Interviewer: The target is an SCP2 domain-containing protein from Alphaproteobacteria, possibly just one domain of it: MTGNLPQGSLAWFDMVGDEIVKAAAQLGLPRGLRMSIIERYIDGAELENEFCQGLRVDVDDGALACRTGVGADEAADVVIEVTGPTARRLNLLFSADPIYRRTLAEAVARGELRVSGDLGPLAPILDMAHDGIVRRTI

The starting design is a 63-residue minibinder: ERPKMPREFLESLLEIAIEELEEAEAAGASPEDIEELREIAEPLYEILAEEYGPKGYYRRFRR

Backbone model:
Amino acid sequence: MTGNLPQGSLAWFDMVGDEIVKAAAQLGLPRGLRMSIIERYIDGAELENEFCQGLRVDVDDGALACRTGVGADEAADVVIEVTGPTARRLNLLFSADPIYRRTLAEAVARGELRVSGDLGPLAPILDMAHDGIVRRTI
Amino acid sequence: ERPKMPREFLESLLEIAIEELEEAEAAGASPEDIEELREIAEPLYEILAEEYGPKGYYRRFRR
Repeated sequence: MTGNLPQGSLAWFDMVGDEIVKAAAQLGLPRGLRMSIIERYIDGAELENEFCQGLRVDVDDGALACRTGVGADEAADVVIEVTGPTARRLNLLFSADPIYRRTLAEAVARGELRVSGDLGPLAPILDMAHDGIVRRTI
Repeated sequence: ERPKMPREFLESLLEIAIEELEEAEAAGASPEDIEELREIAEPLYEILAEEYGPKGYYRRFRR
């Protein structure tokens, strides 16, 4: 049985946020953490909610909230910029797959993925969420 | 004028790319395969060098 969602749709980004919330609940958030993260598709289209393809995560002292969609120039402490096709390739690969890390290296080398800011405080949560996202993506 | 990518992130990706290149060289991979792997590693090194300065352990790609 598949509950897979088309990548890049509003429903797909809602699922991404759900997986992040679930991973945070399972692993726990670092005490006192306050940060914001945006993932934005470089070539992203407008979603039905009038934001562009992407999502925003806010963490404030034990609480994590996600918003589907981002503004084209919206700022955050951490900004992940990725092309739609590269995001698709990455979301077909589980994090433990050696091809996943090679695909990340290729994407950065080609300018198809950029990360600014320090993901470190949330990295375990984002890694767990990534694998959940892969299970639910077509 | 973009903010820098984190040093550790770039270093980990470059290490992966160099490891694959070294494995292919040791296995006697074709010149074409070696060049493809180099085309991943070299831009990562260039980004690191531009943003953080060259490092001795990256010297195989210094100009």

How does it sit?

Designer: Every structure and outcome here is computed rather than measured. The binder covers a target helix running through R101 to A109 and the neighbouring strand, L113 to S116. Residues numbered above 63 are always the target's.

In the binder's opening loop, R2 lies against the like-charged R114, P3 against S116, and M5 against V108 and R114. On helix 1, F9 meets V108 and V115, L13 covers L104, A105 and V108, I16 leans on R101, and E20 forms a salt bridge with R102. From helix 2, I40 touches A105 and E106, P43 touches A109, and L44 rests on A105, V108 and A109. This design is our reference until a mutant beats it.

Interviewer: Would L10A with E20H disrupt binding?

Designer: Yes, severe disruption is predicted, with no reliable pose. L10 only grazes V108 in the reference, whereas E20 pairs with R102. A mostly neutral histidine would give up that attraction, though alanine could also loosen the binder's own packing.

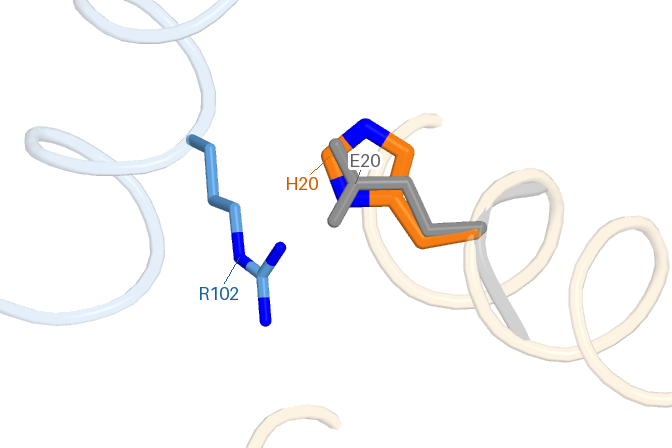
E20H near R102, with the mutant laid onto the earlier pose, the old side chain gray, the new one orange and target residues blue. The close-ups each come from a single predicted structure, whose polar contacts are dashed; the text follows the consensus of the predictions, so the two can differ.

Interviewer: Does L13H with I16M strengthen the binder's hold?

Designer: No, predicted binding gets far weaker, and the pose becomes uncertain. Histidine puts a polar ring where L13 covers the nonpolar L104, A105 and V108. That seems harsher than offering R101 methionine instead of isoleucine, but the swaps aren't separated.

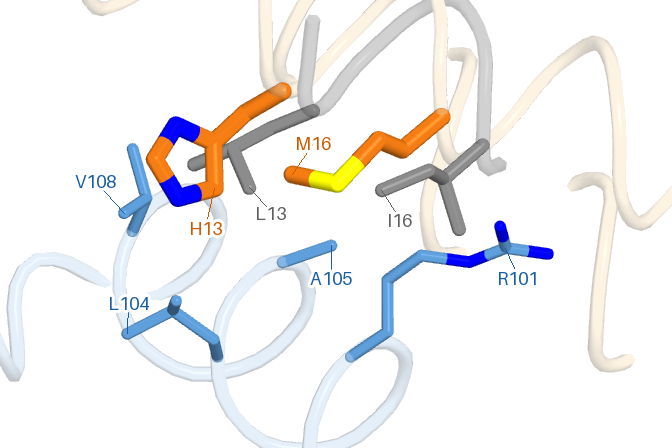
L13H and I16M with target residues R101, L104, A105 and V108.

Interviewer: How does K4P affect the thermodynamic favourability of binding?

Designer: It is predicted to be essentially unaffected. The loop lysine brushes V115, S116 and G117, and proline brushes R114 and S116. Neither engages much, and the reference keeps K4.

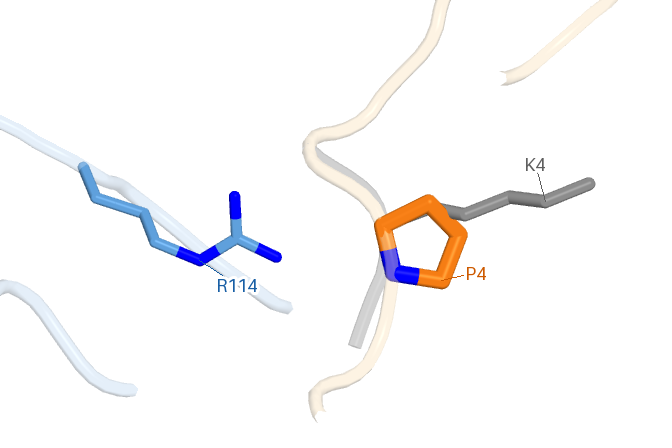
K4P beside target residue R114.

Interviewer: Does I18V weaken or strengthen the association?

Designer: Neither, as modelled. This helix 1 position makes no lasting contact with the target either way, so removing a methyl group apparently matters little. I18 stays.

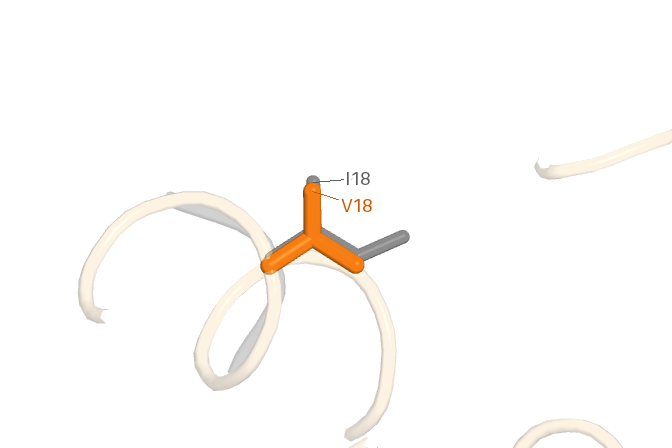
I18V, with no target residue close enough to draw.

Interviewer: Does the mutant with F9D and L13I bind less well than the reference?

Designer: Yes, far less well in the prediction, which finds no dependable pose. Aspartate replaces the ring lying on V108 and V115 with a charge that is costly to bury. Isoleucine also reshapes the contact with L104, A105 and V108, so either swap could be responsible.

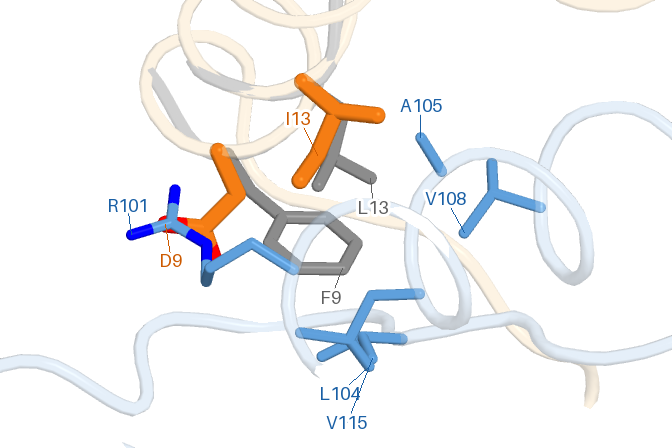
F9D and L13I laid onto the earlier pose, with target residues R101, L104, A105, V108 and V115.

Interviewer: What do you predict for complex formation with I16E?

Designer: It is predicted to be favoured. Isoleucine merely leans on R101, while glutamate forms a salt bridge with it, so helix 1 now offers an acid to both R101 and R102. That charge match is the likely gain. Nearby, I40 picks up packing against R102, E20 loses its packing there but keeps its bridge, and L44 slips off A105. This mutant becomes the reference.

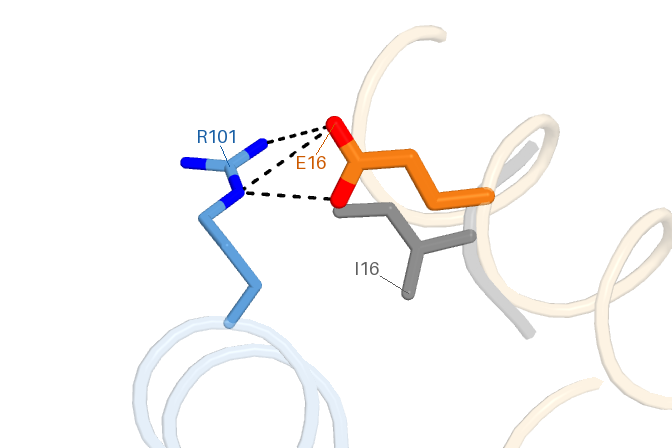
I16E beside target residue R101.

Interviewer: Would F9I with E39D disrupt binding?

Designer: Yes, the predicted loss is large, and the binder can't be placed with confidence. Isoleucine is still hydrophobic, but may not cover V108 and V115 as the broad ring does. E39, on helix 2, only skims A109, so I suspect position 9, without proof.

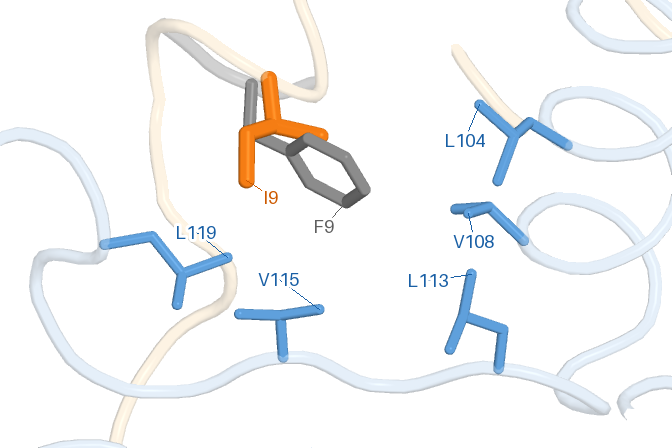
F9I with target residues L104, V108, L113, V115 and L119.

Interviewer: Does P3W with E20D strengthen the hold?

Designer: No, computed binding is much weaker. Tryptophan spreads over V79, E81 and R114 to S116, but proline's backbone hydrogen bond to R114 disappears. R2 also loses its contact with R114 and a salt bridge it makes to E81 in the reference. Meanwhile D20 no longer engages R102, presumably being too short. Touching more surface evidently doesn't offset these losses.

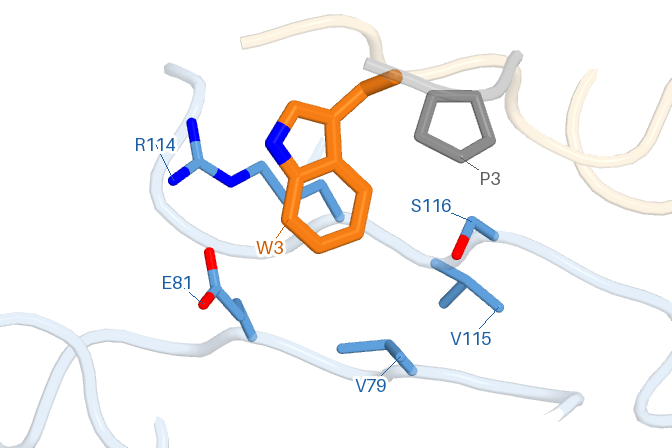
P3W with target residues V79, E81, R114, V115 and S116.

Interviewer: What does F9L do to the favourability of binding?

Designer: It goes down in the prediction. Leucine keeps the contact with V115 but loses V108. As this is a lone swap, it suggests that being hydrophobic isn't enough here, and that the ring's breadth is what bridges the target's helix and strand.

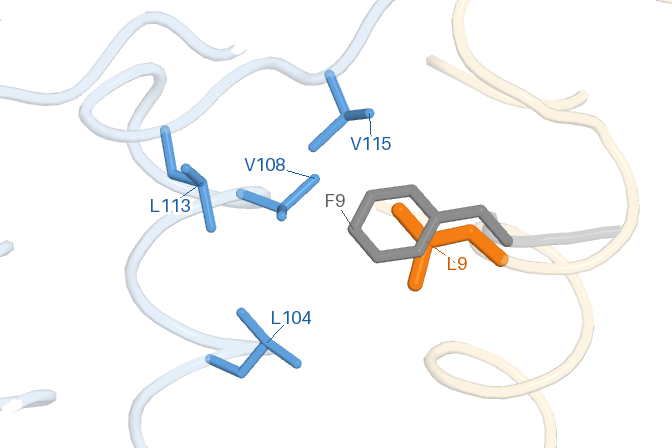
F9L with target residues L104, V108, L113 and V115.

Interviewer: Does L14F with E16V weaken or strengthen the association?

Designer: The model says it weakens it. Position 14 stays clear of the target with either side chain. Valine trades the R101 salt bridge for simple packing, and L44 regains A105. That fits a preference for an acid at 16, although phenylalanine could have an effect within the binder.

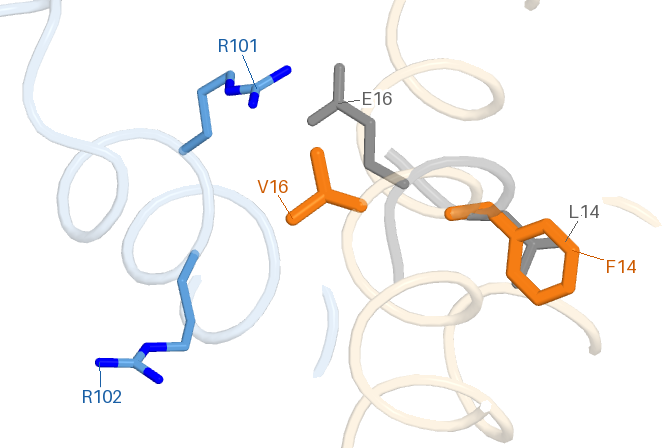
E16V and L14F with target residues R101 and R102.

Interviewer: Does the mutant with K4P and P43G bind less well than the reference?

Designer: No, it is predicted to bind better, so both swaps go into the new reference. P4 only brushes R114 and S116, and glycine reduces the packing at 43 to a light touch on A109. L37 gains contact with R102, while S12 loses a hydrogen bond to R101.

Removing a proline may let helix 2 settle differently. But K4P's neutral result came on an earlier design, so P43G can't take sole credit, and the contacts don't clearly explain the gain.

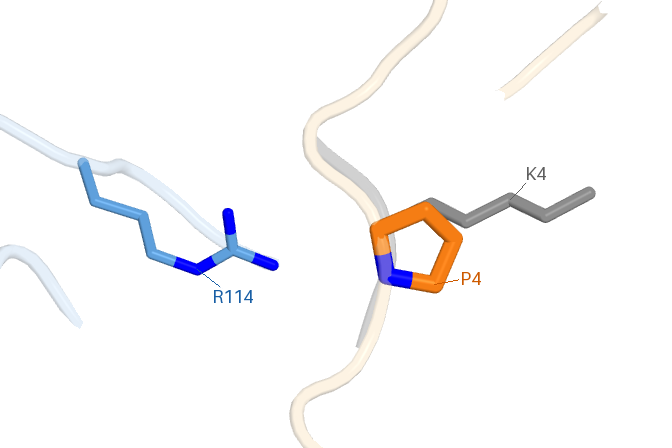
K4P beside target residue R114.

Interviewer: What is your forecast for complex formation with L13E?

Designer: It is predicted to be strongly disfavoured. Glutamate forms a salt bridge with R101, but gives up leucine's packing on L104, A105 and V108. I47, on helix 2, also loses the contact it has with V108 in the reference. A charge pair seems to be poor compensation for uncovering the nonpolar centre of the site.

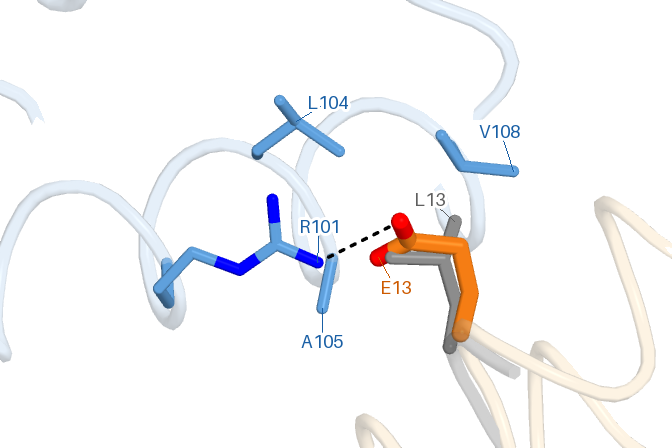
L13E with target residues R101, L104, A105 and V108.

Interviewer: Would E1S with R59A disrupt binding?

Designer: No, modelled binding looks undisturbed. These loop positions, near opposite ends of the binder, have no persistent target contact before or after. The hydrogen bond from S12 to R101 returns without evident benefit, and neither swap is kept.

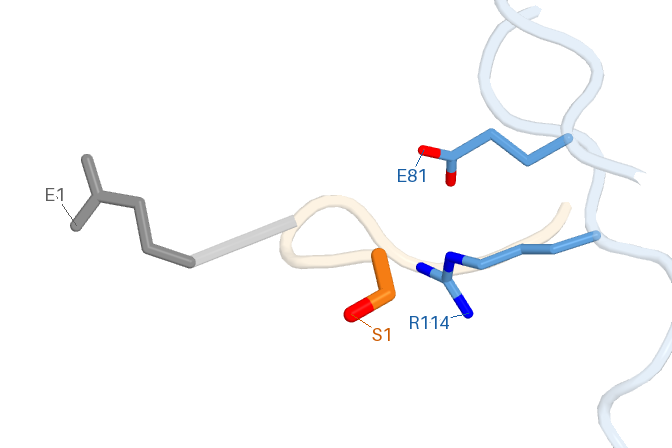
E1S with target residues E81 and R114, the old binder laid onto the new pose.

Interviewer: Does S30P with E46A strengthen the hold?

Designer: No, predicted binding stays roughly where it is. Position 30 is in the loop between the helices and 46 is on helix 2, and neither engages the target in either form. The reference stands.

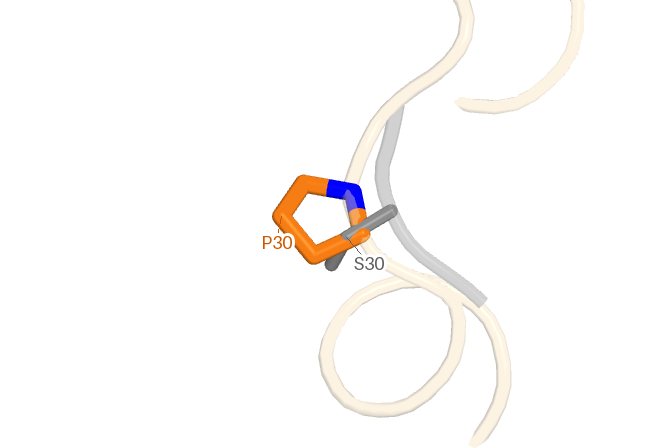
S30P, with no target residue near enough to draw.

Interviewer: How is the favourability of binding affected by L13I with I47M?

Designer: It is computed to fall sharply. Methionine keeps I47's contacts with V108 and A109, whereas isoleucine at 13 holds L104 and A105 but loses V108. Branching closer to the backbone may cost it leucine's reach, though a contribution from methionine can't be excluded.

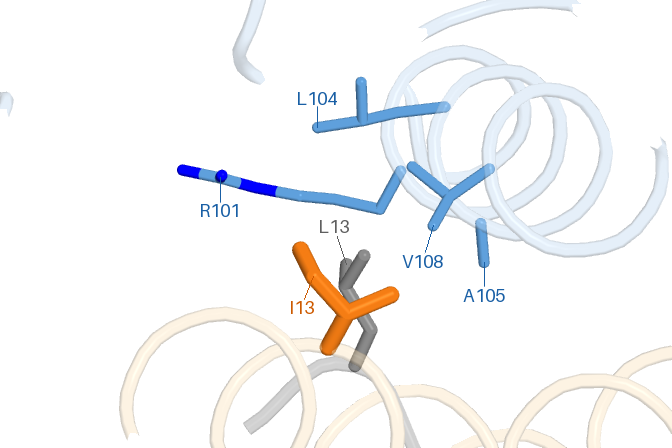
L13I with target residues R101, L104, A105 and V108.

Interviewer: Does M5I with E20Q weaken or strengthen the association?

Designer: It weakens it greatly, by prediction. Methionine stretches from the loop to V108, R114 and V115, but the shorter isoleucine keeps only R114. Glutamine has glutamate's length without its charge and hardly meets R102. The binder's E36 pairs with that arginine instead, which apparently can't make up for both losses.

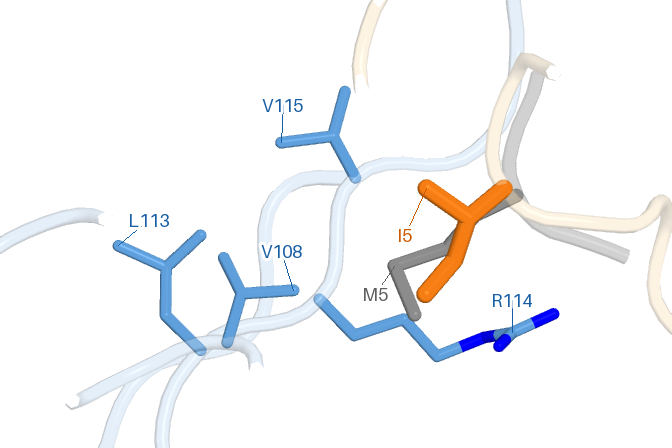
M5I with target residues V108, L113, R114 and V115.

Interviewer: Does the I47F mutant bind less well than the reference?

Designer: Yes, it is expected to bind far less well, and no trustworthy pose emerges. I47 rests on V108 and A109, and a rigid ring probably needs more room than is available there. With the pose uncertain, crowding is only an inference.

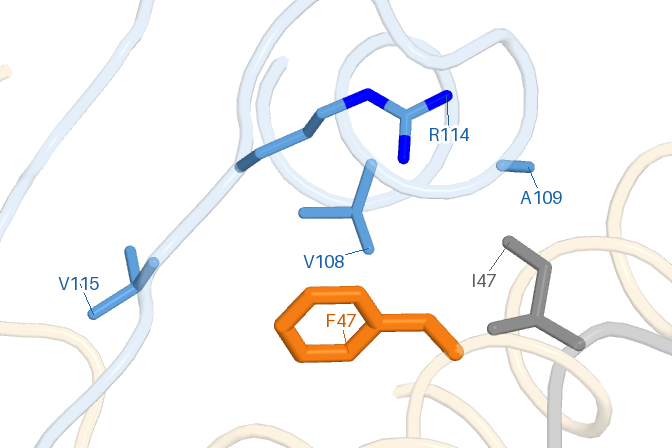
I47F with target residues V108, A109, R114 and V115.

Interviewer: What would L13M with L44V do to complex formation?

Designer: It is predicted to be disfavoured. Methionine preserves the contacts with L104, A105 and V108. Valine, however, gives up L44's packing on V108 and A109, and only grazes A105 and A109. The binder's E36 also comes near the target's E106, where like charges may repel. Shortening 44 looks the likelier cause, but this doesn't clear methionine.

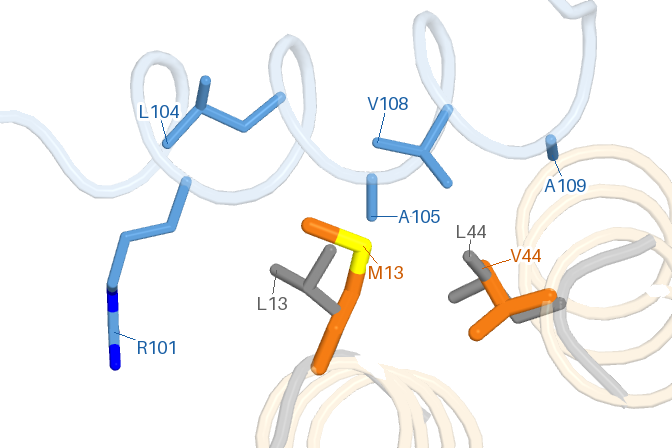
L13M and L44V with target residues R101, L104, A105, V108 and A109.

Interviewer: Would E16Q with E20A disrupt binding?

Designer: Yes, heavily, according to the prediction. Glutamine still lies against R101 and hydrogen-bonds to it, but the salt bridge is gone, and alanine makes no stable contact with R102. Neutral replacements seem insufficient, though I can't divide the loss between them.

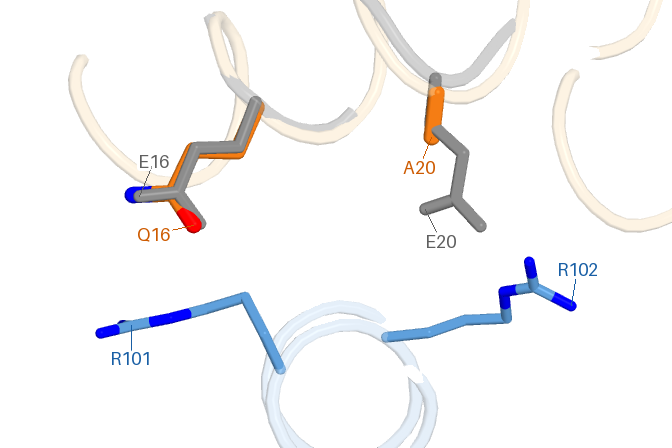
E16Q and E20A with target residues R101 and R102.

Interviewer: Which design comes out best overall?

Designer: The one carrying K4P, I16E and P43G. It is predicted to bind better than the start, with a confidently modelled interface.

Its sequence is: ERPPMPREFLESLLEEAIEELEEAEAAGASPEDIEELREIAEGLYEILAEEYGPKGYYRRFRR

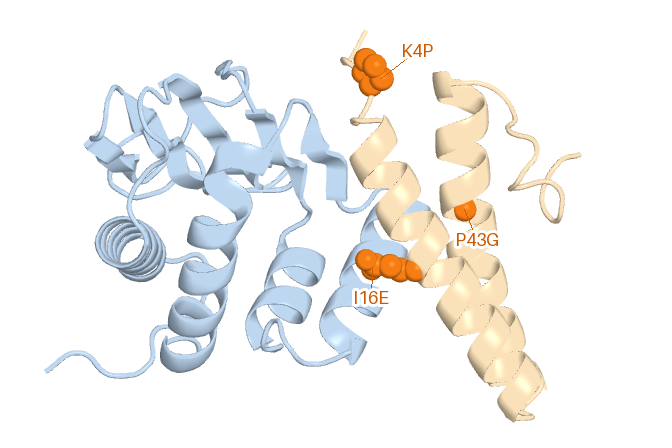
The whole final complex, with the target pale blue, the binder pale orange and the side chains that differ from the start as orange spheres.

Interviewer: So what does this target want from a binder?

Designer: The predictions favour close-fitting hydrophobic cover around the target's V108. That means phenylalanine at binder position 9 reaching across to V115, leucine at 13 over L104 and A105, and isoleucine at 47 against A109. M5 and L44 appear to need their length too, and L37 and I40 extend the packing along the target helix.

Beside that patch, they favour glutamates at 16 and 20, facing R101 and R102. The evidence is cleanest at 16, since every swap at 20 comes with another. They also favour P4 and G43 as a pair, and keeping P3, whose backbone bonds to R114. Positions 1, 18, 30, 46 and 59 tolerate the swaps tried.

On these predictions, avoid a charge at 9 or 13, shorter reach at 5, 9, 13 or 44, a bulky ring at 47, neutral residues at 16 or 20, and a shorter acid at 20.